# Fitting an antibody to a charged helical surface

How does an antibody grip a helix on which acidic and basic side chains alternate with small nonpolar patches? Covering a charge costs it its water, so the binder must offer a polar partner in return while still fitting against the hydrocarbon nearby. That is the problem posed by our target, a DUF465 domain-containing protein from Acidobacteriota.

Target sequence: MDLVDVTQRLVGLRQEIRDLQDMNSQYQDRDSHSQTDKSSLEQRRLRLVQIKDELADMKRRQARHWKG

Starting antibody Fv: VH: QVQLQQSGPEDVKPGASVKISCKASGYSSGYSSFAWNWVKQSPGKGLEWLAHIYFSGMTLYNPSLKSRATLTVDKSSSTVYLELRSLTSEDSSVYYCARMGPPYLAGALAYWGQGTTVTVSS VL: DIVMTQTPSSLPVSLGDQASISCRSSQSLSDSSGYNLLEWYLQKPGQSPKLLIYKASNRASGVPDRFSGSGSGTDFTLKISRVEAEDLGIYYCFQNMSSPRTFGAGTKLELK

Numbering runs sequentially along each chain. All structures and outcomes here are computed, with none measured in the lab. Each variant is compared with the parent, the best design so far, which changes only when a variant beats it.

## 1. CDR-H2 and CDR-L3

Does heavy-chain M58→H + L60→N, with light-chain N96→V, improve on the parent?

Prediction: No, a step backward. In the parent, heavy-chain M58 and L60 cover target E16, D19, L20 and M23, while the light-chain N96 backbone hydrogen-bonds to target R18. The variant cannot be placed reliably. Polar replacements may suit the L20/M23 patch poorly, but no substitution is tested alone.

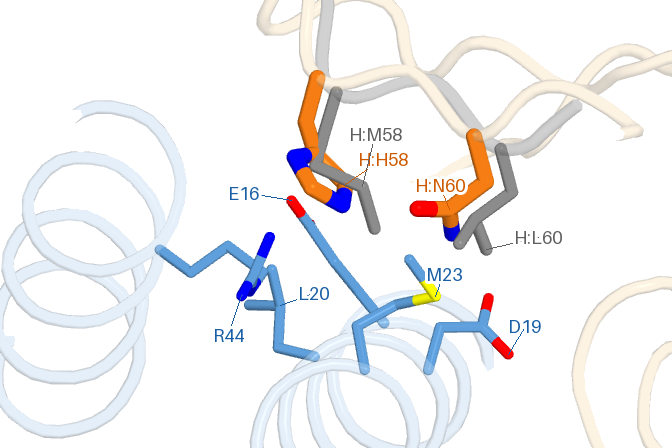
Heavy-chain M58→H + L60→N near target E16, D19, L20, M23 and R44, with old side chains gray, new ones orange and target residues blue. These views use one predicted model apiece and draw its polar contacts as dashes; the text counts only contacts that most of the models share.

## 2. CDR-L1 and CDR-L3

Up, down or flat: binding after light-chain S33→N + S98→D + S99→N?

Prediction: Down. Light-chain S33 has no steady contact, S98 hydrogen-bonds to target D22, and the S99 backbone bonds to target D22 and Q26. The variant's pose is uncertain, though aspartate beside D22 could be repelled.

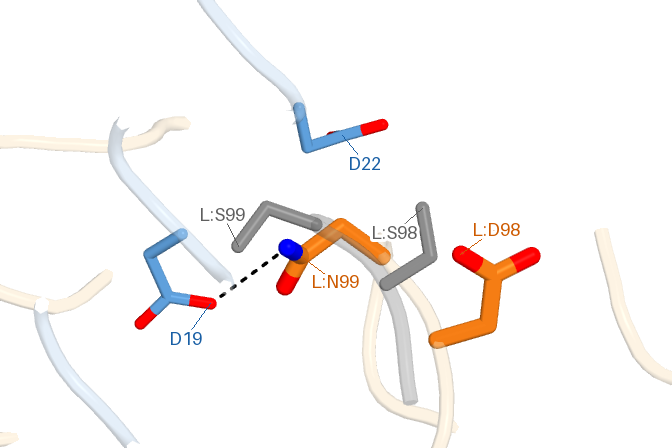
Light-chain S98→D + S99→N near target D19 and D22.

## 3. Heavy-chain position 54

Does heavy-chain Y54→I help or hurt binding?

Prediction: It hurts. This CDR-H2 tyrosine lies against target Q15 and E16, hydrogen-bonding to their backbone and to D19. No dependable pose emerges for isoleucine, which presumably suffers from lacking both ring and hydroxyl.

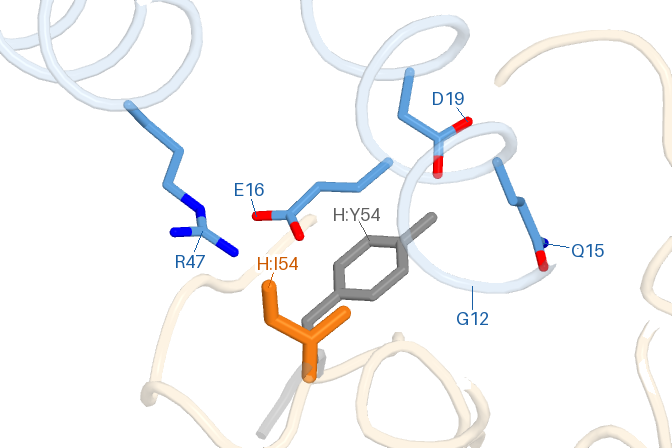
Heavy-chain Y54→I, laid onto the parent's pose, near target Q15, E16 and D19.

## 4. Heavy-chain position 103

Would heavy-chain P103→R be a gain or a loss?

Prediction: Neither. The CDR-H3 proline rests against target T7, Q8 and V11. Arginine's placement is unresolved, so contacts cannot explain the tie.

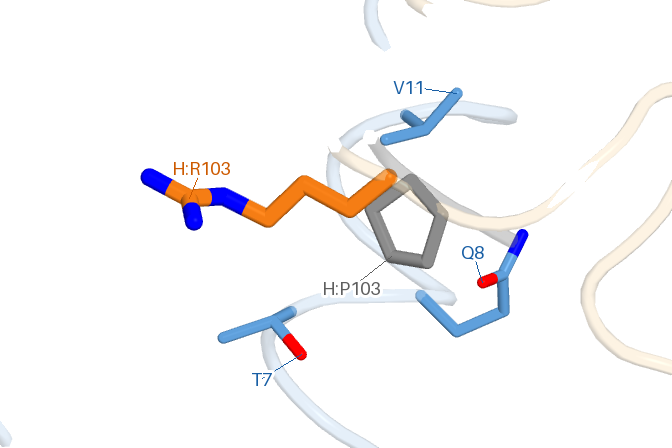
Heavy-chain P103→R near target T7, Q8 and V11.

## 5. Heavy-chain position 107

Is heavy-chain G107→R an improvement?

Prediction: No, it falls behind. This CDR-H3 glycine grazes target V11 and Q15. The variant has no trustworthy pose, but a long side chain may simply lack room here.

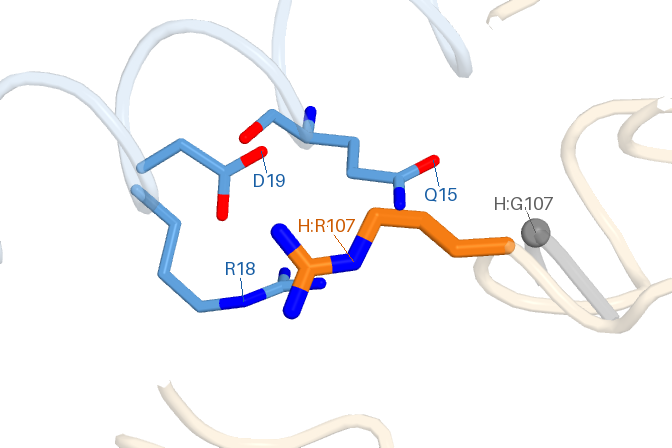
Heavy-chain G107→R, laid onto the parent's pose, near target Q15, R18 and D19.

## 6. CDR-H1 and CDR-H2

Where does binding go after heavy-chain F34→W + S56→G?

Prediction: It stays about flat. Tryptophan meets target Q8 just as phenylalanine does. Glycine gives up serine's hydrogen bond to target E16 and only skims R47, while the light-chain M97 backbone gains a bond to target R18. These shifts may cancel.

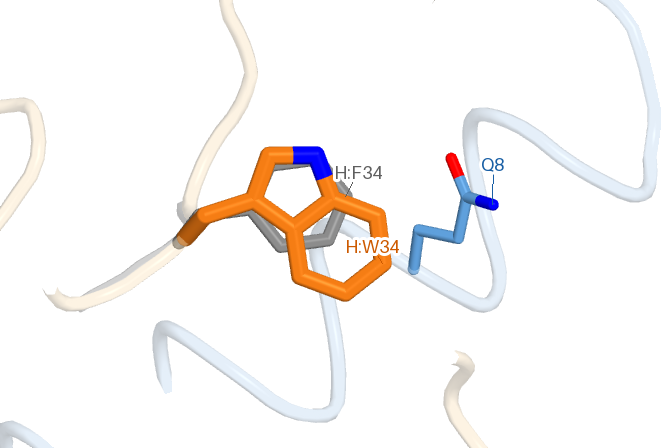
Heavy-chain F34→W beside target Q8.

## 7. Heavy-chain position 60

Does heavy-chain L60→F hurt or help?

Prediction: It helps greatly, and this variant becomes the parent. Leucine touches target D19 and M23, and phenylalanine reaches L20 as well. The broad ring probably covers this nonpolar patch more fully.

Nearby, heavy-chain M58 now meets target R47, and the light-chain M97 backbone bonds to target R18. Heavy-chain F34 leaves target Q8, and Y54 loses its bond to the target E16 backbone.

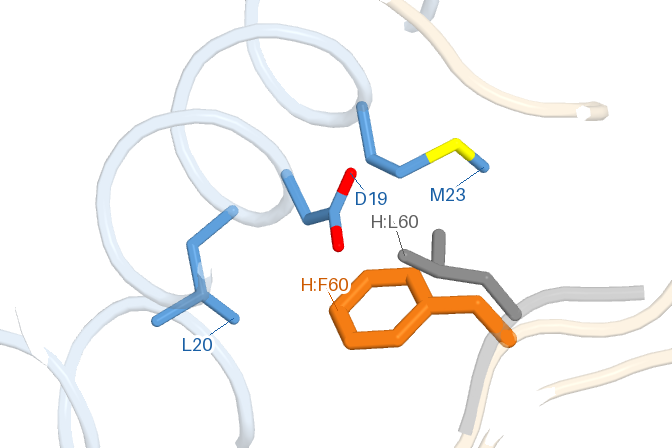
Heavy-chain L60→F against target D19, L20 and M23.

## 8. CDR-H1 and CDR-H2

Gain or loss: heavy-chain S29→G + S33→D + Y54→S?

Prediction: A loss. Position 29 has no steady contact either way, and heavy-chain D33 gains a salt bridge to target R9. Serine at 54, however, only brushes target E16, giving up tyrosine's hold on Q15 and D19. As in variant 3, removing that tyrosine is a likely cost.

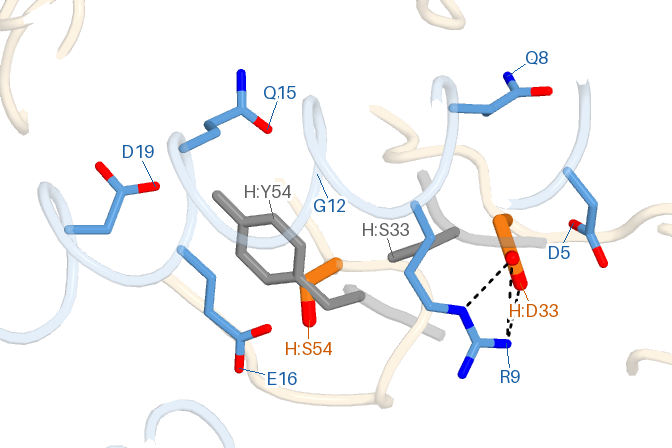
Heavy-chain S33→D + Y54→S near target R9, Q15, E16 and D19.

## 9. Heavy-chain positions 58 and 60

Does heavy-chain M58→Y + F60→N beat the parent?

Prediction: No, a step backward. Tyrosine bonds to the target D19 backbone and keeps methionine's contacts with L20 and R44, but not R47. Asparagine retains only target M23 from the ring's footprint, and heavy-chain H52 loses its bond to target D19. Either substitution could be responsible.

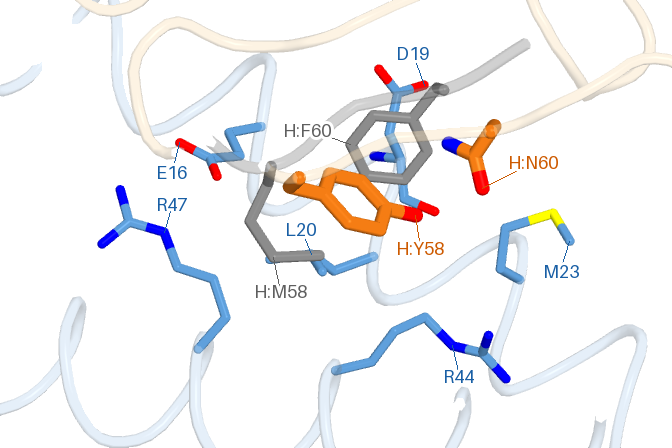
Heavy-chain M58→Y + F60→N near target D19, L20, M23, R44 and R47.

## 10. CDR-H2 and CDR-L3

Up, down or flat after heavy-chain F60→M with light-chain M97→L + S99→A?

Prediction: Sharply down, with no reliable pose. In the parent, light-chain M97 and S99 hydrogen-bond through their backbones, to target R18 and to D22 and Q26 respectively. Other side chains could in principle preserve those bonds, so losing the heavy-chain F60 ring is a plausible but unisolated cause.

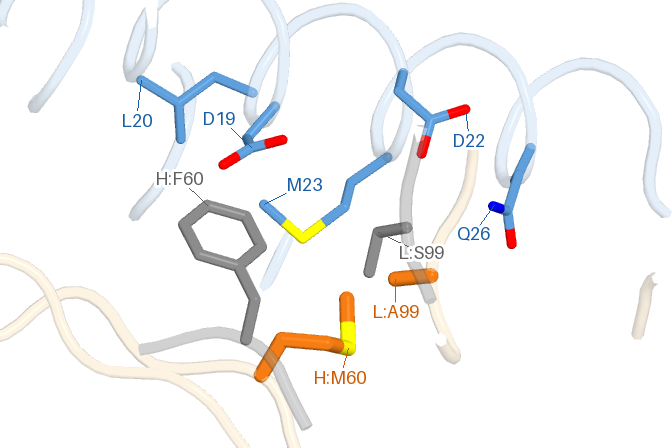
Heavy-chain F60→M + light-chain S99→A near target D19, L20, D22, M23 and Q26.

## 11. Light-chain position 99

Does light-chain S99→Y help or hurt?

Prediction: It hurts. Tyrosine touches target M23 and keeps the backbone bond to D22, but loses the one to Q26. A new bond from heavy-chain S33 to target R9 does not rescue it. The bulk may shift CDR-L3 away from a favorable position.

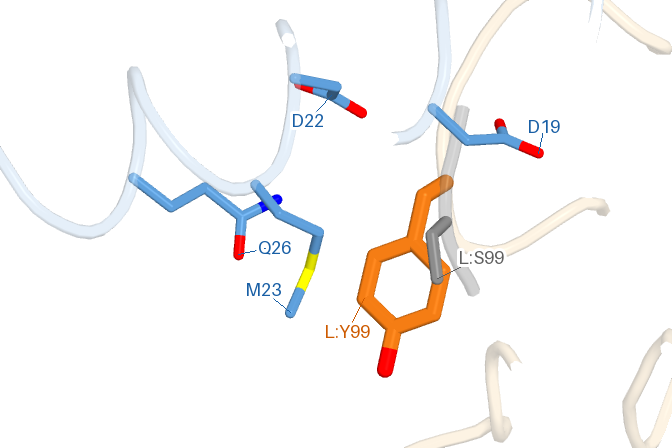
Light-chain S99→Y near target D22, M23 and Q26.

## 12. Light-chain position 101

Would light-chain R101→H be a gain or a loss?

Prediction: Neither one. Arginine forms a salt bridge with target D19 but sits close to the like charge of R18. Histidine makes only glancing contact with D19, and light-chain N96 and M97 let go of target R18. Relief from repulsion may offset these losses.

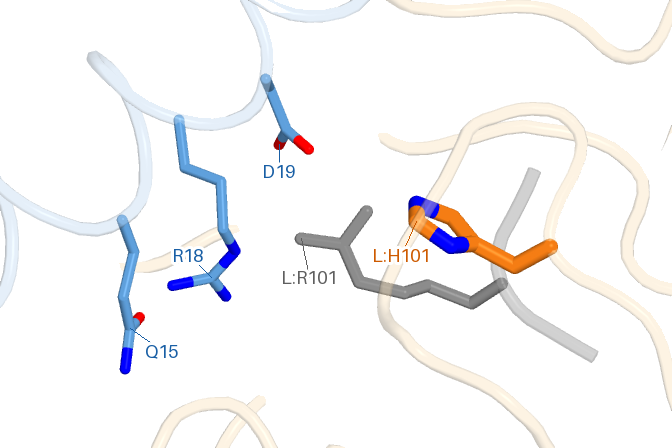
Light-chain R101→H near target Q15, R18 and D19.

## 13. Light-chain position 98

Is light-chain S98→N an advance on the parent?

Prediction: No, roughly equal. Asparagine sits more fully against target D22 than serine does, while light-chain M97 stops resting on target R18. A neutral polar replacement appears tolerable here.

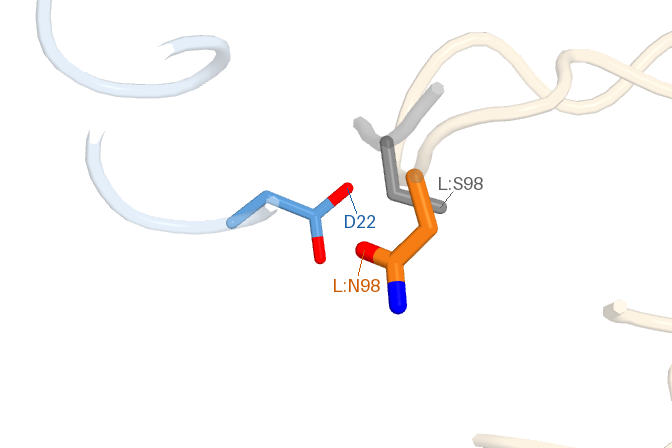
Light-chain S98→N beside target D22.

## 14. CDR-H1 and CDR-L3

Which way does binding move with heavy-chain S33→F + light-chain R101→G?

Prediction: Far down, and the pose is unresolved. The serine lies lightly against target Q8, R9, G12 and L13, where a ring might not fit. Glycine removes the salt bridge to target D19, but histidine loses that too without evident harm, so crowding or added loop flexibility may matter more.

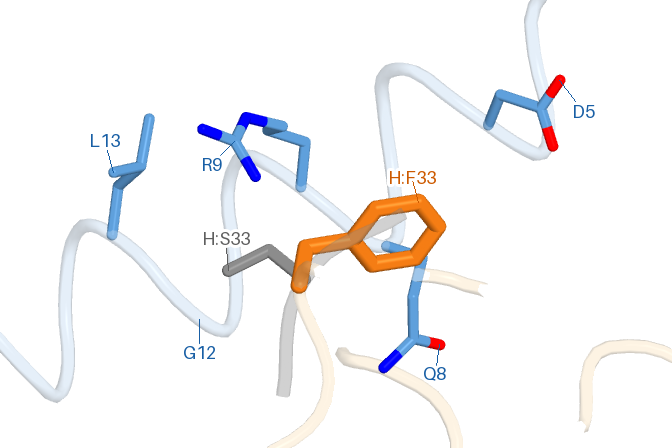
Heavy-chain S33→F, laid onto the parent's pose, near target Q8, R9, G12 and L13.

## 15. Heavy-chain positions 103 and 105

Does heavy-chain P103→E + L105→E hurt or help?

Prediction: It helps, and both substitutions enter the parent. E103 gives up proline's contacts with target Q8 and V11, while E105 grazes V11, where leucine has no steady contact. Heavy-chain F34 and P102 pick up target Q8, and light-chain M97 releases target R18. These contacts do not clearly explain the gain, although acidic residues may complement the target's nearby arginines.

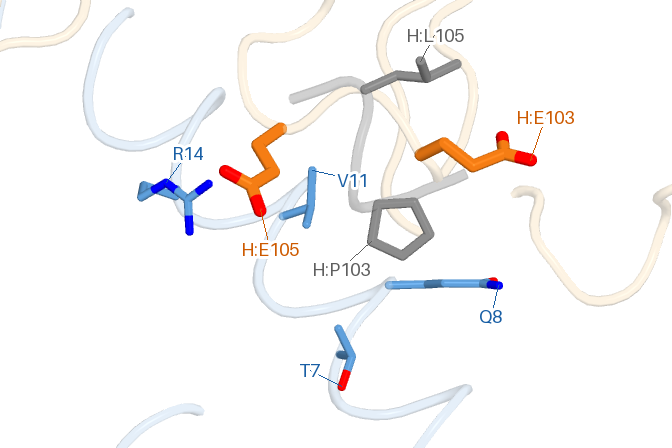
Heavy-chain P103→E + L105→E near target Q8, V11 and R14.

## 16. CDR-H2, CDR-H3 and CDR-L3

Is heavy-chain H52→R + A106→G, with light-chain R101→K, a gain or a loss?

Prediction: A gain, and all three are carried forward. Heavy-chain R52 replaces a hydrogen bond to target D19 with a salt bridge, and light-chain K101 keeps its predecessor's bridge to the same residue. Heavy-chain G106 lies lightly along target V11, Q15 and R18.

Elsewhere, heavy-chain E105 now pairs with target R14, M100 meets G12, and F34 leaves Q8. The light-chain N96 backbone bonds to target Q15. Better charge pairing is a reasonable explanation, but the credit cannot be divided.

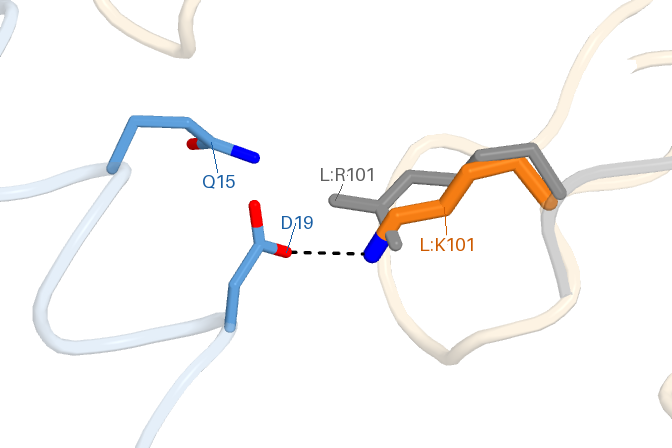
Light-chain R101→K near target Q15 and D19.

## 17. Heavy-chain position 58

Does heavy-chain M58→Y improve on this parent?

Prediction: No, it is worse. Methionine lies against target L20, R44 and R47. Tyrosine keeps R47 and bonds to the Q43 backbone, but abandons L20 and R44. Heavy-chain M100 also loses target G12. Together with variants 1 and 9, this suggests that a flexible nonpolar chain fits better here than a ring.

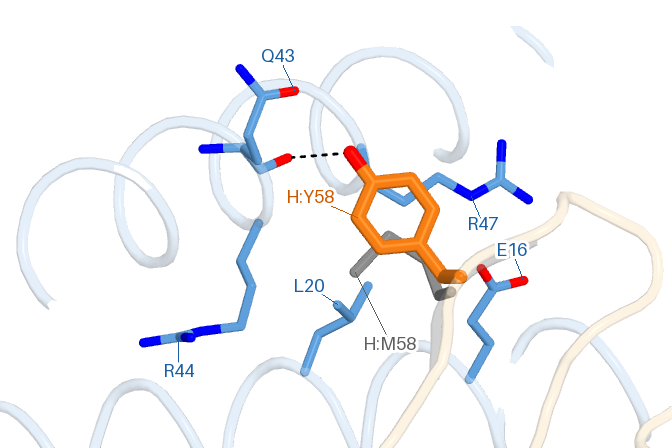
Heavy-chain M58→Y near target L20, Q43, R44 and R47.

## 18. Heavy-chain position 32

Up, down or flat: binding after heavy-chain S32→G?

Prediction: Flat. Serine only skims target Q8 and R9, and glycine still skims R9. Heavy-chain M100 trades target V11 for Q15. This CDR-H1 side chain seems to contribute little.

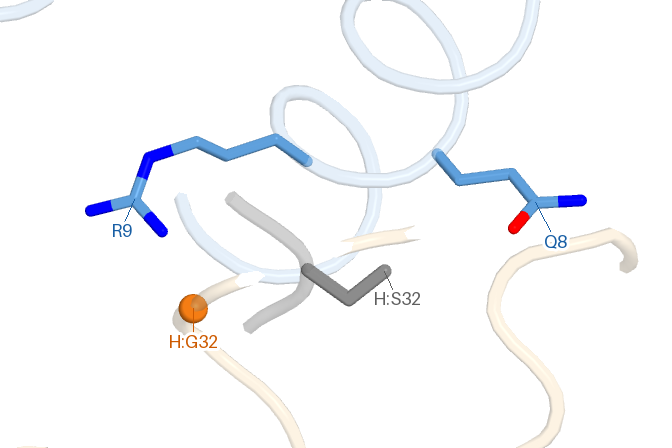
Heavy-chain S32→G near target Q8 and R9.

## What this target wants

The best design is variant 16, carrying heavy-chain H52→R + L60→F + P103→E + L105→E + A106→G and light-chain R101→K. Its predicted binding is far better than the starting design's, and its interface is modelled with confidence.

Final sequence: VH: QVQLQQSGPEDVKPGASVKISCKASGYSSGYSSFAWNWVKQSPGKGLEWLARIYFSGMTFYNPSLKSRATLTVDKSSSTVYLELRSLTSEDSSVYYCARMGPEYEGGALAYWGQGTTVTVSS VL: DIVMTQTPSSLPVSLGDQASISCRSSQSLSDSSGYNLLEWYLQKPGQSPKLLIYKASNRASGVPDRFSGSGSGTDFTLKISRVEAEDLGIYYCFQNMSSPKTFGAGTKLELK

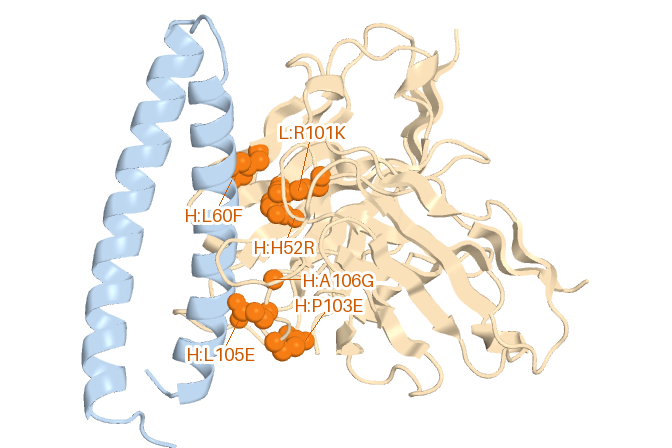
The final complex, with the target pale blue, the binder pale orange and side chains that differ from the start shown as orange spheres.

The predictions favor a nonpolar cover for target L20 and M23, with phenylalanine at heavy-chain 60, the clearest single gain, and flexible methionine at 58. They also favor tyrosine at heavy-chain 54, lying along target Q15 and E16 and hydrogen-bonding to D19.

Around this core, the favored design matches charges. Heavy-chain R52 and light-chain K101 pair with target D19, heavy-chain E105 with R14, and light-chain D31 with R18, though none of these bridges is shown to help on its own. Serine at light-chain 99 suits the backbone bonds to target D22 and Q26.

The predictions argue against bulk at heavy-chain 107 or light-chain 99, tyrosine at heavy-chain 58, and removing the rings at heavy-chain 54 and 60. On this surface, a new hydrogen bond or salt bridge is not expected to pay if it comes at the cost of a close fit.